# Shaping a minibinder against YdaF

The starting design was a helical minibinder of 77 residues, set against YdaF, a putative ribosomal N-acetyltransferase from Gammaproteobacteria. All structures and binding effects described here were computed, and none was measured in a laboratory.

Target sequence: MSKSLQSTIPMNHQPMQFGDVTLRAATPEERDSLYELVVRDTSWTAHNAPYLSSQCPTIEEFTQQHFTALCLGEDKRLITVNGQPVGTVSYYWESRESRWLDIGIVIYDPDYWAQGVGYNALILWISHLFEEFDLPRIGLSTWSGNIQMLRCAHKLGLKEEGRVRCVRYYQGQYYDNVFMGVLKEEWNEIISELELPINKNNM

Starting binder: SLKEEAEELAKELKKMAKIKKVEKILDYLLEVVREGGDEEDRKKIKRLIEILKVSGVPPDEEAERLYELIMRRLEGR

Co-folded model of the target and the binder:
């Protein structure tokens, strides 16, 4: 009841930067250019749940499913590298009541897959979400065919929490659903070992 | 009253909205109209109206009319 009266939109999102990676909300003027990013080269679909139906969205579907949320900047944000939009981060509640939150990331531009962009983006995003929601844990699910995401998650210090074997079928092969997560105490230790720049806008 | 006019327009636009995020924006704007927003709310309103216009669900003219009604409501507190 009090939550429905407090369903405000926190729109004053300061950009978050680590290295040359910035997380920010989209601007309304960016819809067409971001849609072009998504559809220009669909190579990213081979890593992003390809065992489901892989369809390029229409601009209306992109707007409904992604762009409006990106403009709000609450549960989705753009990943930019030196100002160039390259992908998105997101979160979703598996259960609000249990405070169970998982995250997602997509890097649409293949030129940025092997440059540590995902690592830097998730350092920012996970840190932000622990502070924003005071959660005990943040996690993600991926599939055993997404080698890049698995390596990134391990480098971030996420632990494998579960694996449902042979539930992802793709190109004649069976793969696993893999659950990864990190506890707040573990994350605090991990980022204390990194030399993150101080964000003056948060002070 | 300006409050009643803004509420009626926002509710009409919600009937047209099929996008969950657009509904969230309109619910927020309704809450601002009912409670009387502060300076932080004022900064958000213009941006939220631009997002509504880009979403393509409400007509641009109706989104602009809602903006004008809300801002007049907040001035007339």
């Amino acid at each position: 009841m009090s939550k429905s009266l407090q369903s405000t939109i926190p729109m004053n999102h300061q950009p978050m930067q680590f290295g040359d990676v910035t997380l920010r909300a989209a601007t309304p003027e960016e819809r067409d250019s971001l849609y072009e990013l998504v559809v220009r080269d669909t190579s990213w679909t081979a890593h992003n749940a390809p065992y489901l139906s892989s369809q390029c969205p229409t601009i209306e579907e992109f707007t409904q499913q992604h762009f409006t949320a990106l403009c709000l900047g609450e549960d989705k944000r753009l990943i930019t590298v030196n100002g160039q939009p390259v992908g998105t981060v997101s979160y979703y509640w598996e259960s609000r009541e249990s405070r169970w939150l998982d995250i997602g990331i997509v890097i649409y531009d293949p030129d940025y897959w092997a440059q540590g962009v995902g690592y830097n983006a998730l350092i920012l995003w996970i840190s932000h979400l622990f502070e924003e929601f005071d959660l005990p844990r943040i996690g993600l699910s991926t599939w055993s065919g997404n080698i890049q995401m698995l390596r990134c998650a391990h480098k971030l210090g996420l632990k494998e929490e579960g694996r449902v074997r042979c539930v992802r079928y793709y190109q004649g092969q069976y793969y696993d659903n893999v659950f990864m997560g990190v506890l707040k105490e573990e994350w605090n230790e991990i980022i204390s070992e990194l030399e993150l720049p101080i964000n003056k806008n948060n002070m | 009253s300006l409050k009643e006019e803004a509420e009626e327009l926002a509710k009409e636009l919600k009937k047209m909205a099929k996008i969950k995020k657009v509904e969230k924006i309109l619910d927020y704007l309704l809450e601002v109209v009912r409670e009387g927003g502060d300076e932080e709310d004022r900064k958000k309103i213009k941006r939220l109206i631009e997002i509504l216009k880009v979403s393509g669900v409400p007509p641009d003219e109706e989104a602009e009319r809602l903006y004008e009604l809300i801002m007049r409501r907040l001035e007339g507190r």

The binder presented its second and third helices to the target. From helix 2, Lys24, Ile25, Tyr28 and Glu31 met the target's N-terminal loop, while Lys21 lay against target Thr68, Ala69 and Leu72. From helix 3, Lys44, Arg47 and Leu48 gathered around target Ile9 and Met11, and Glu50, Ile51 and Val54 reached a helical patch containing Pro28, Phe67 and Cys71. Each mutant was built on the best design so far, called the current lead, beginning with this one.

## 1. Val54→Leu

With Val54→Leu in place, the binder was predicted to underperform the current lead. Valine had rested against target Pro28 and Phe67, with a backbone hydrogen bond to target Arg31. The mutant could not be placed reliably, but leucine's extra length may have crowded this spot.

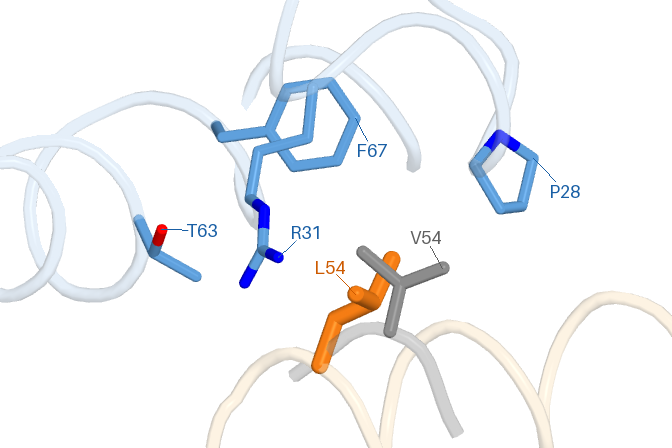
Val54→Leu near target Pro28, Arg31 and Phe67, with the old side chain gray, the new one orange and target residues blue. In every panel, a dashed line is a polar contact in that particular model; a bond that most other predictions lack is treated as absent in the text.

## 2. Val54→Thr

The Val54→Thr mutant was predicted to associate less readily than the current lead. Its position on the target was also uncertain. Threonine keeps valine's shape but trades a methyl for a hydroxyl, so the two substitutions together suggested a need for something both compact and nonpolar.

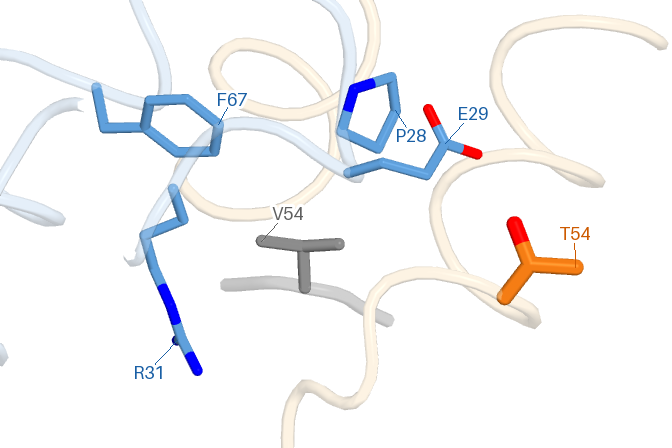
Val54→Thr, laid onto the earlier design's pose, near target Pro28, Arg31 and Phe67.

## 3. Lys24→Arg

The modelled effect of Lys24→Arg on binding was neutral. Arginine preserved the salt bridge to target Glu74 and exchanged contact with Ile9 for a hydrogen bond to the Thr8 backbone. The trade seemed even, and lysine stayed.

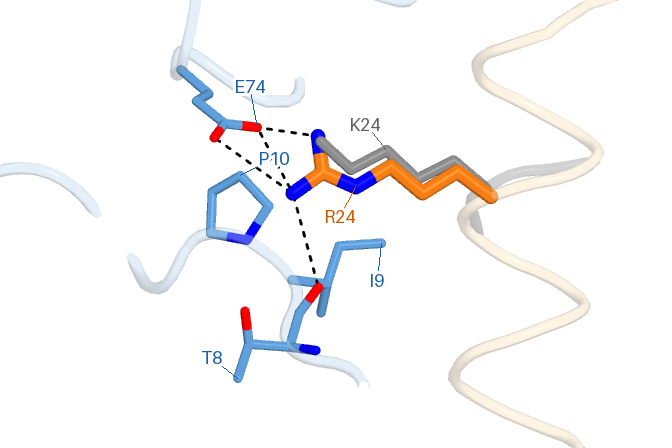
Lys24→Arg beside target Thr8, Ile9 and Glu74.

## 4. Arg47→Met + Glu50→Gln

Carrying Arg47→Met + Glu50→Gln, the binder was expected to bind about as before. Arginine had touched target Met11 and hydrogen-bonded to the backbones of Ala26 and Cys71, while glutamate lay against Pro28. No dependable arrangement emerged for the mutant, so contacts could not explain the tie. Neither edit was kept.

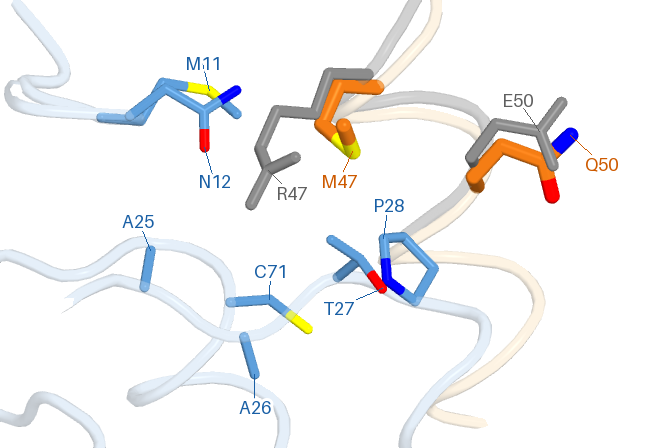
Arg47→Met + Glu50→Gln near target Met11, Ala26, Pro28 and Cys71.

## 5. Glu31→Asp + Val57→Phe

The binder was changed by Glu31→Asp + Val57→Phe, and predicted binding improved. Glutamate had only leaned on target Leu5. The shorter aspartate kept that contact and hydrogen-bonded to the backbones of Gln6 and Ser7 and to the Ser7 side chain, plausibly steadying the loop. Binder Ser55 also gained a hydrogen bond to target Thr68, while binder Arg47 lost its bond to Cys71.

Position 57 made no lasting contact in either form, but an indirect contribution could not be excluded. Both edits entered the current lead.

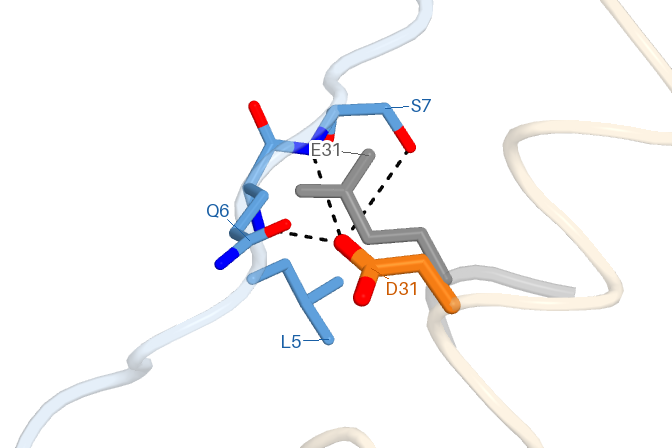
Glu31→Asp beside target Leu5, Gln6 and Ser7.

## 6. Ile25→Val

With Ile25→Val, the binder appeared in the model to fall behind the current lead. Isoleucine had spanned target Ile9 and Leu72, whereas valine, one carbon smaller, reached only Leu72. Binder Asp31 and Glu35 also slipped off target Leu5, suggesting a looser hold on the loop.

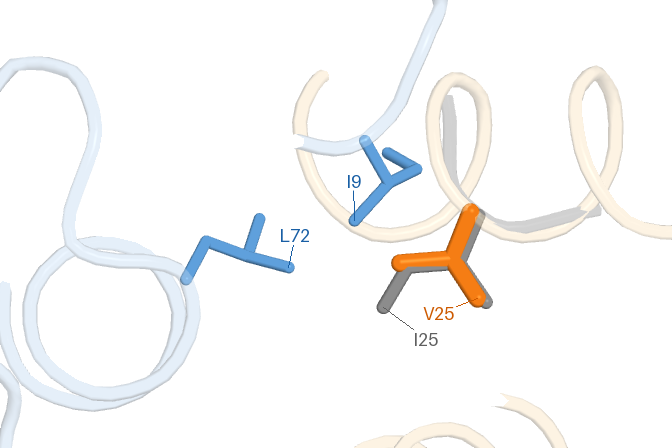
Ile25→Val with target Ile9 and Leu72.

## 7. Ile19→Asn

The Ile19→Asn mutant was predicted to associate far more readily than the current lead. In this binder loop, isoleucine had simply rested on target Gln64. Asparagine retained the contact and added a hydrogen bond to Thr68, so its amide probably suited these polar neighbours better than a hydrocarbon did. Other contacts shifted too, with binder Tyr28 meeting target Ser7 and binder Arg47 moving from Ala26 to Pro28. The edit was carried forward.

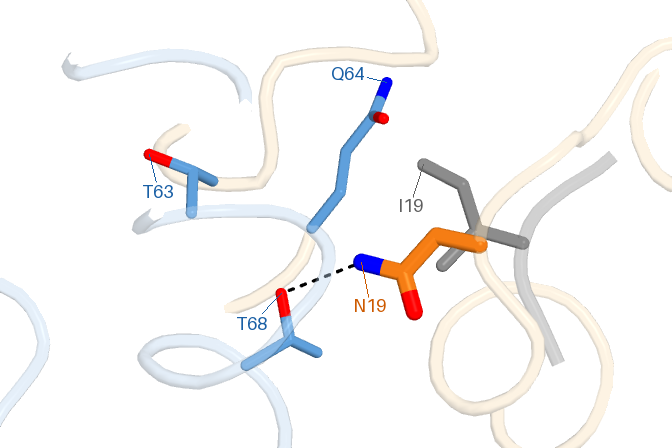
Ile19→Asn near target Thr63, Gln64 and Thr68.

## 8. Ile25→Ala

The computed effect of Ile25→Ala on binding was detrimental. Alanine lost target Leu72 and only grazed Ile9. As with valine, a smaller side chain seemed to leave this hydrophobic space underfilled.

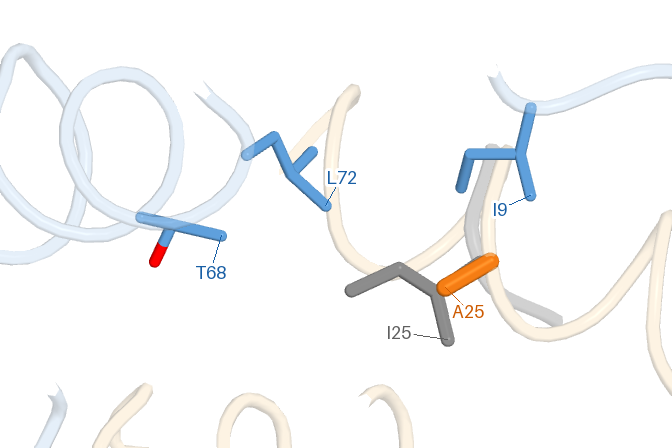
Ile25→Ala near target Ile9, Thr68 and Leu72.

## 9. Ile25→Trp + Asp31→Ser

Given Ile25→Trp + Asp31→Ser, the binder was expected to bind much less readily. The model found no convincing placement. Tryptophan may have been too bulky beside target Ile9 and Leu72, and serine may have failed to replace aspartate's hydrogen bonds to Ser7. Either or both could have been responsible.

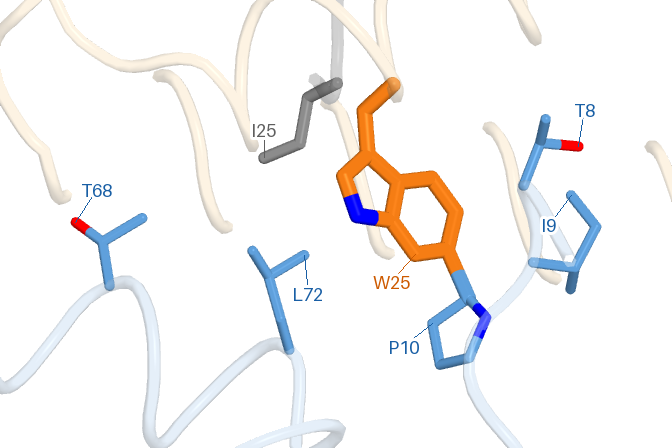
Ile25→Trp near target Ile9, Pro10 and Leu72.

## 10. Leu30→Ile + Arg47→Trp

Leu30→Ile + Arg47→Trp brought a predicted enhancement of binding. Arginine had touched target Met11 and Pro28, whereas tryptophan spread across Ile9, Pro10, Met11 and Leu72. Its broad ring suited that nonpolar surface and linked the target's loop to its helix, although binder Leu48 lost contact with Met11. Position 30 had no persistent target contact before or after, making tryptophan the likelier, though unproven, cause. Both edits joined the current lead.

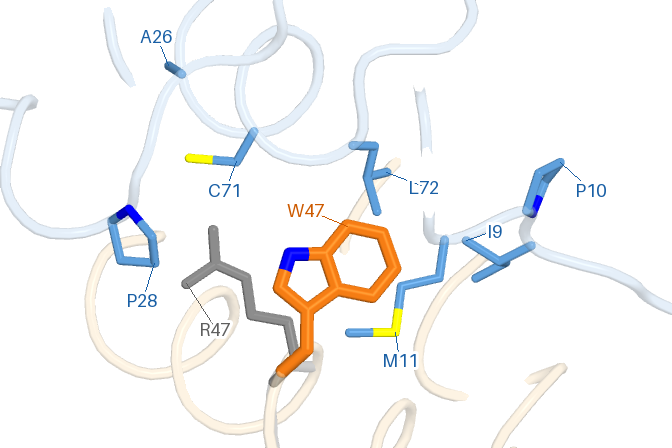
Arg47→Trp among target Ile9, Pro10, Met11, Pro28 and Leu72.

## 11. Ile25→Thr + Ile51→Thr

With Ile25→Thr + Ile51→Thr in place, the binder was predicted to fall far short of the current lead. The isoleucines had lain against target Leu72 and Cys71, respectively, and the mutant had no trustworthy pose. Making both smaller and more polar probably weakened the hydrophobic centre of the interface, though their shares could not be separated.

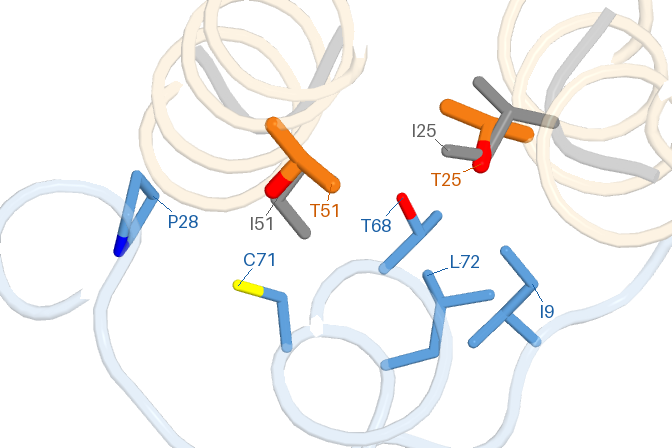
Ile25→Thr + Ile51→Thr near target Ile9, Cys71 and Leu72.

## 12. Lys21→Tyr + Trp47→Lys

The Lys21→Tyr + Trp47→Lys mutant was predicted to associate about as readily as the current lead. Tyrosine kept the contacts with target Thr68, Ala69 and Leu72 and replaced the salt bridge to Asp75 with a hydrogen bond and direct packing. Lysine at 47 held only Met11, while binder Tyr28 and Leu48 picked up target Thr8 and Met11, respectively. Gains may have offset losses, and neither edit was retained.

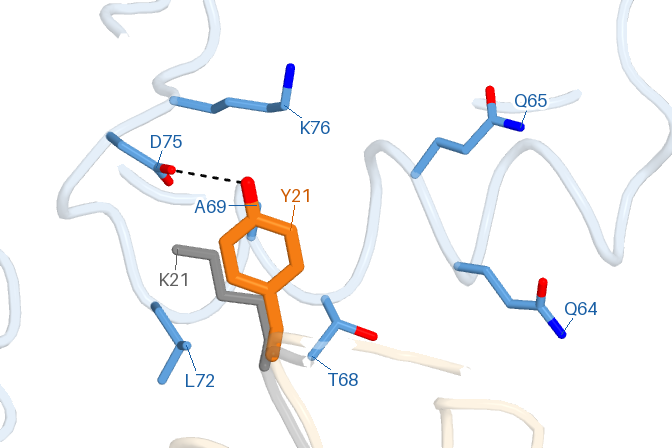
Lys21→Tyr beside target Thr68, Ala69, Leu72 and Asp75.

## 13. Tyr28→Arg

The modelled effect of Tyr28→Arg on binding was strongly detrimental. Tyrosine had covered target Ile9 and made a backbone hydrogen bond with Ser7. The mutant's pose was unresolved, but a flexible, charged side chain was plausibly a poor substitute for a ring against Ile9.

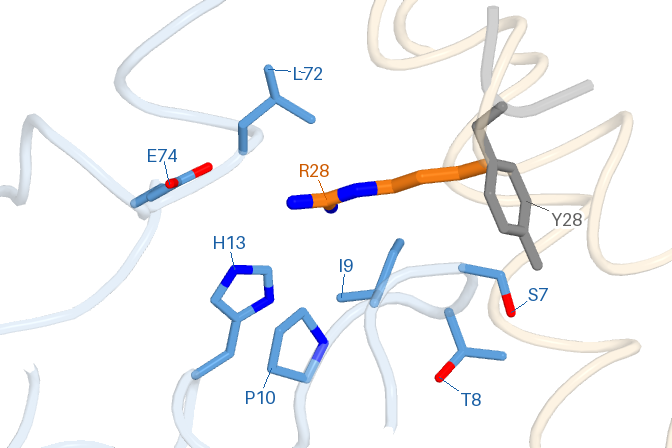
Tyr28→Arg near target Ser7, Thr8 and Ile9.

## 14. Asn19→Leu + Ile25→Leu

Bearing Asn19→Leu + Ile25→Leu, the binder was expected to bind far less readily. No reliable complex was obtained. Leucine at 19 could not supply asparagine's hydrogen bond to target Thr68, and at 25 it changed the branching beside Leu72. The first loss might have sufficed, so leucine's fit at 25 remained open.

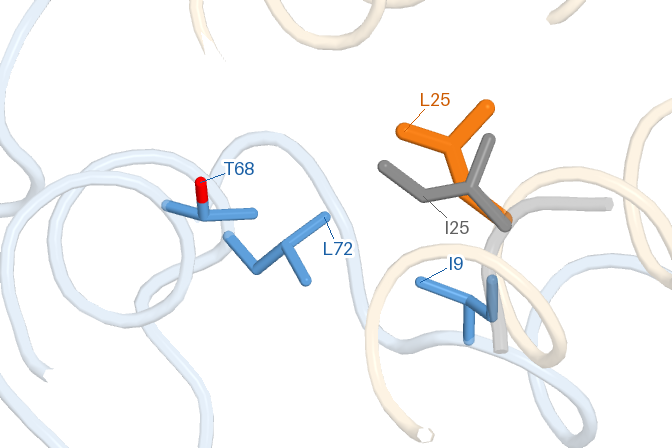
Ile25→Leu near target Ile9, Thr68 and Leu72.

## 15. Ile51→Glu

The binder was changed by Ile51→Glu, and a large predicted impairment followed. Isoleucine had sat against target Cys71. The mutant could not be positioned with confidence, but burying a carboxylate there would presumably have cost favorable contact with water for little return.

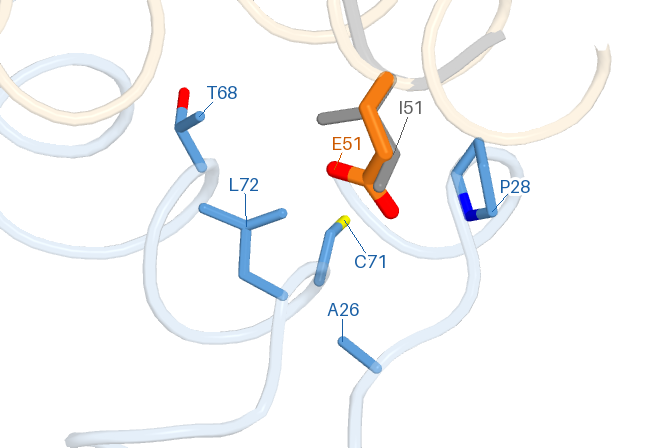
Ile51→Glu, laid onto the earlier design's pose, near target Pro28, Cys71 and Leu72.

## 16. Trp47→Phe

With Trp47→Phe, the binder appeared in the model to underperform the current lead. Phenylalanine kept target Met11 and reached Pro28, but gave up Ile9, Pro10 and Leu72. New loop contacts from binder Ile25, Tyr28 and Asp31 evidently did not compensate. This single edit supported the value of tryptophan's wider reach, although lysine had been tolerated here when paired with Tyr21.

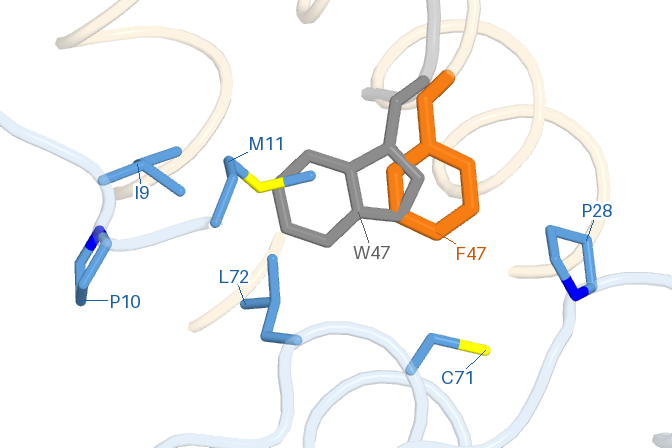
Trp47→Phe among target Ile9, Pro10, Met11, Pro28 and Leu72.

## 17. Lys44→Phe + Ile51→Phe

The Lys44→Phe + Ile51→Phe mutant was predicted to associate far less readily than the current lead. Its placement was uncertain. Lysine had touched target Met11 and hydrogen-bonded to the Ile9 backbone, a bond that a phenyl ring cannot make. At 51, the ring may have been too large beside Cys71. Neither explanation was tested alone.

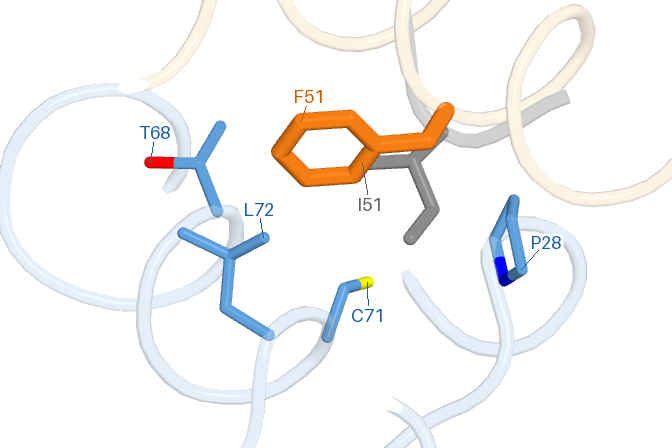
Ile51→Phe near target Pro28, Cys71 and Leu72.

## 18. Lys24→Val

The computed effect of Lys24→Val on binding was neutral. Valine gave up the salt bridge to target Glu74 and the contact with Ile9, merely brushing Thr8 and Pro10. Binder Tyr28, Lys44 and Leu48 gained contacts with Pro10, while binder Asp31 lost its bonds to the Gln6 and Ser7 backbones. The loop seemed able to settle another way, and lysine stayed.

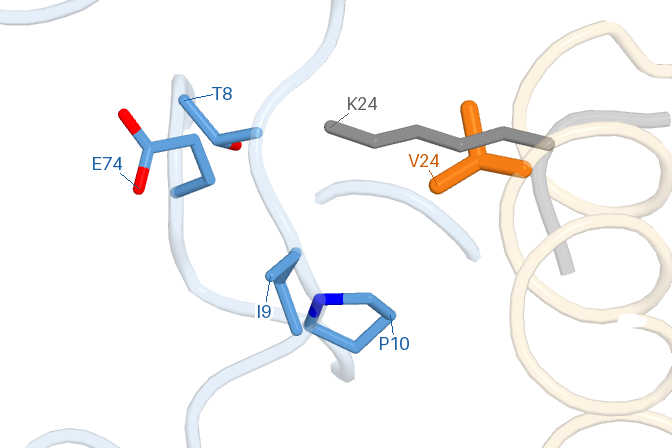
Lys24→Val near target Thr8, Ile9, Pro10 and Glu74.

## What the target wants

The best design overall was mutant 10, which carried Ile19→Asn + Leu30→Ile + Glu31→Asp + Arg47→Trp + Val57→Phe. It was predicted to bind far better than the start, with a confidently modelled interface.

Final binder: SLKEEAEELAKELKKMAKNKKVEKILDYLIDVVREGGDEEDRKKIKWLIEILKVSGFPPDEEAERLYELIMRRLEGR

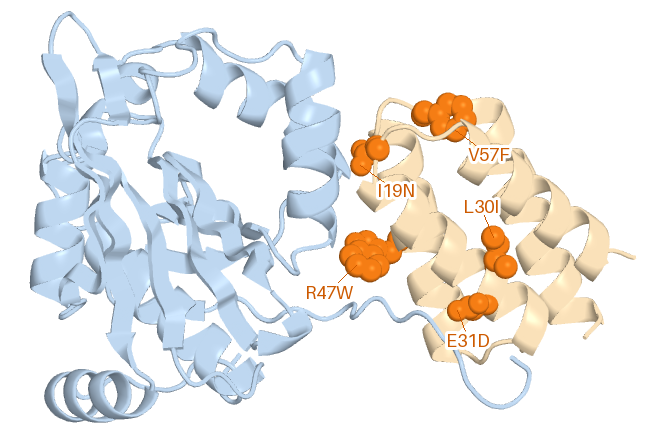
The final complex, with the target pale blue, the binder pale orange and side chains that differ from the start shown as orange spheres.

The predictions favored a closely fitted hydrophobic centre: binder Ile25 against target Leu72, Ile51 against Cys71, and Val54 against Pro28 and Phe67. They also favored broad rings along the target's N-terminal loop, with binder Tyr28 over Ile9 and Trp47 spanning Ile9, Pro10, Met11 and Leu72.

At the edges, the models preferred short polar side chains. Binder Asn19, bonded to target Thr68, gave the largest single step, and Asp31, bonded to Gln6 and Ser7, was a likely contributor. Binder Lys21 and Lys44 added contacts to target Asp75 and the Ile9 backbone, but were never tested alone. Position 24 was permissive, its salt bridge apparently dispensable.

The predictions argued against shrinking binder position 25 or the ring at 47, lengthening position 54 or making it polar, and placing a charge at 28 or 51. Bulky aromatics at 25 and 51 also looked risky, though that evidence came only from paired edits.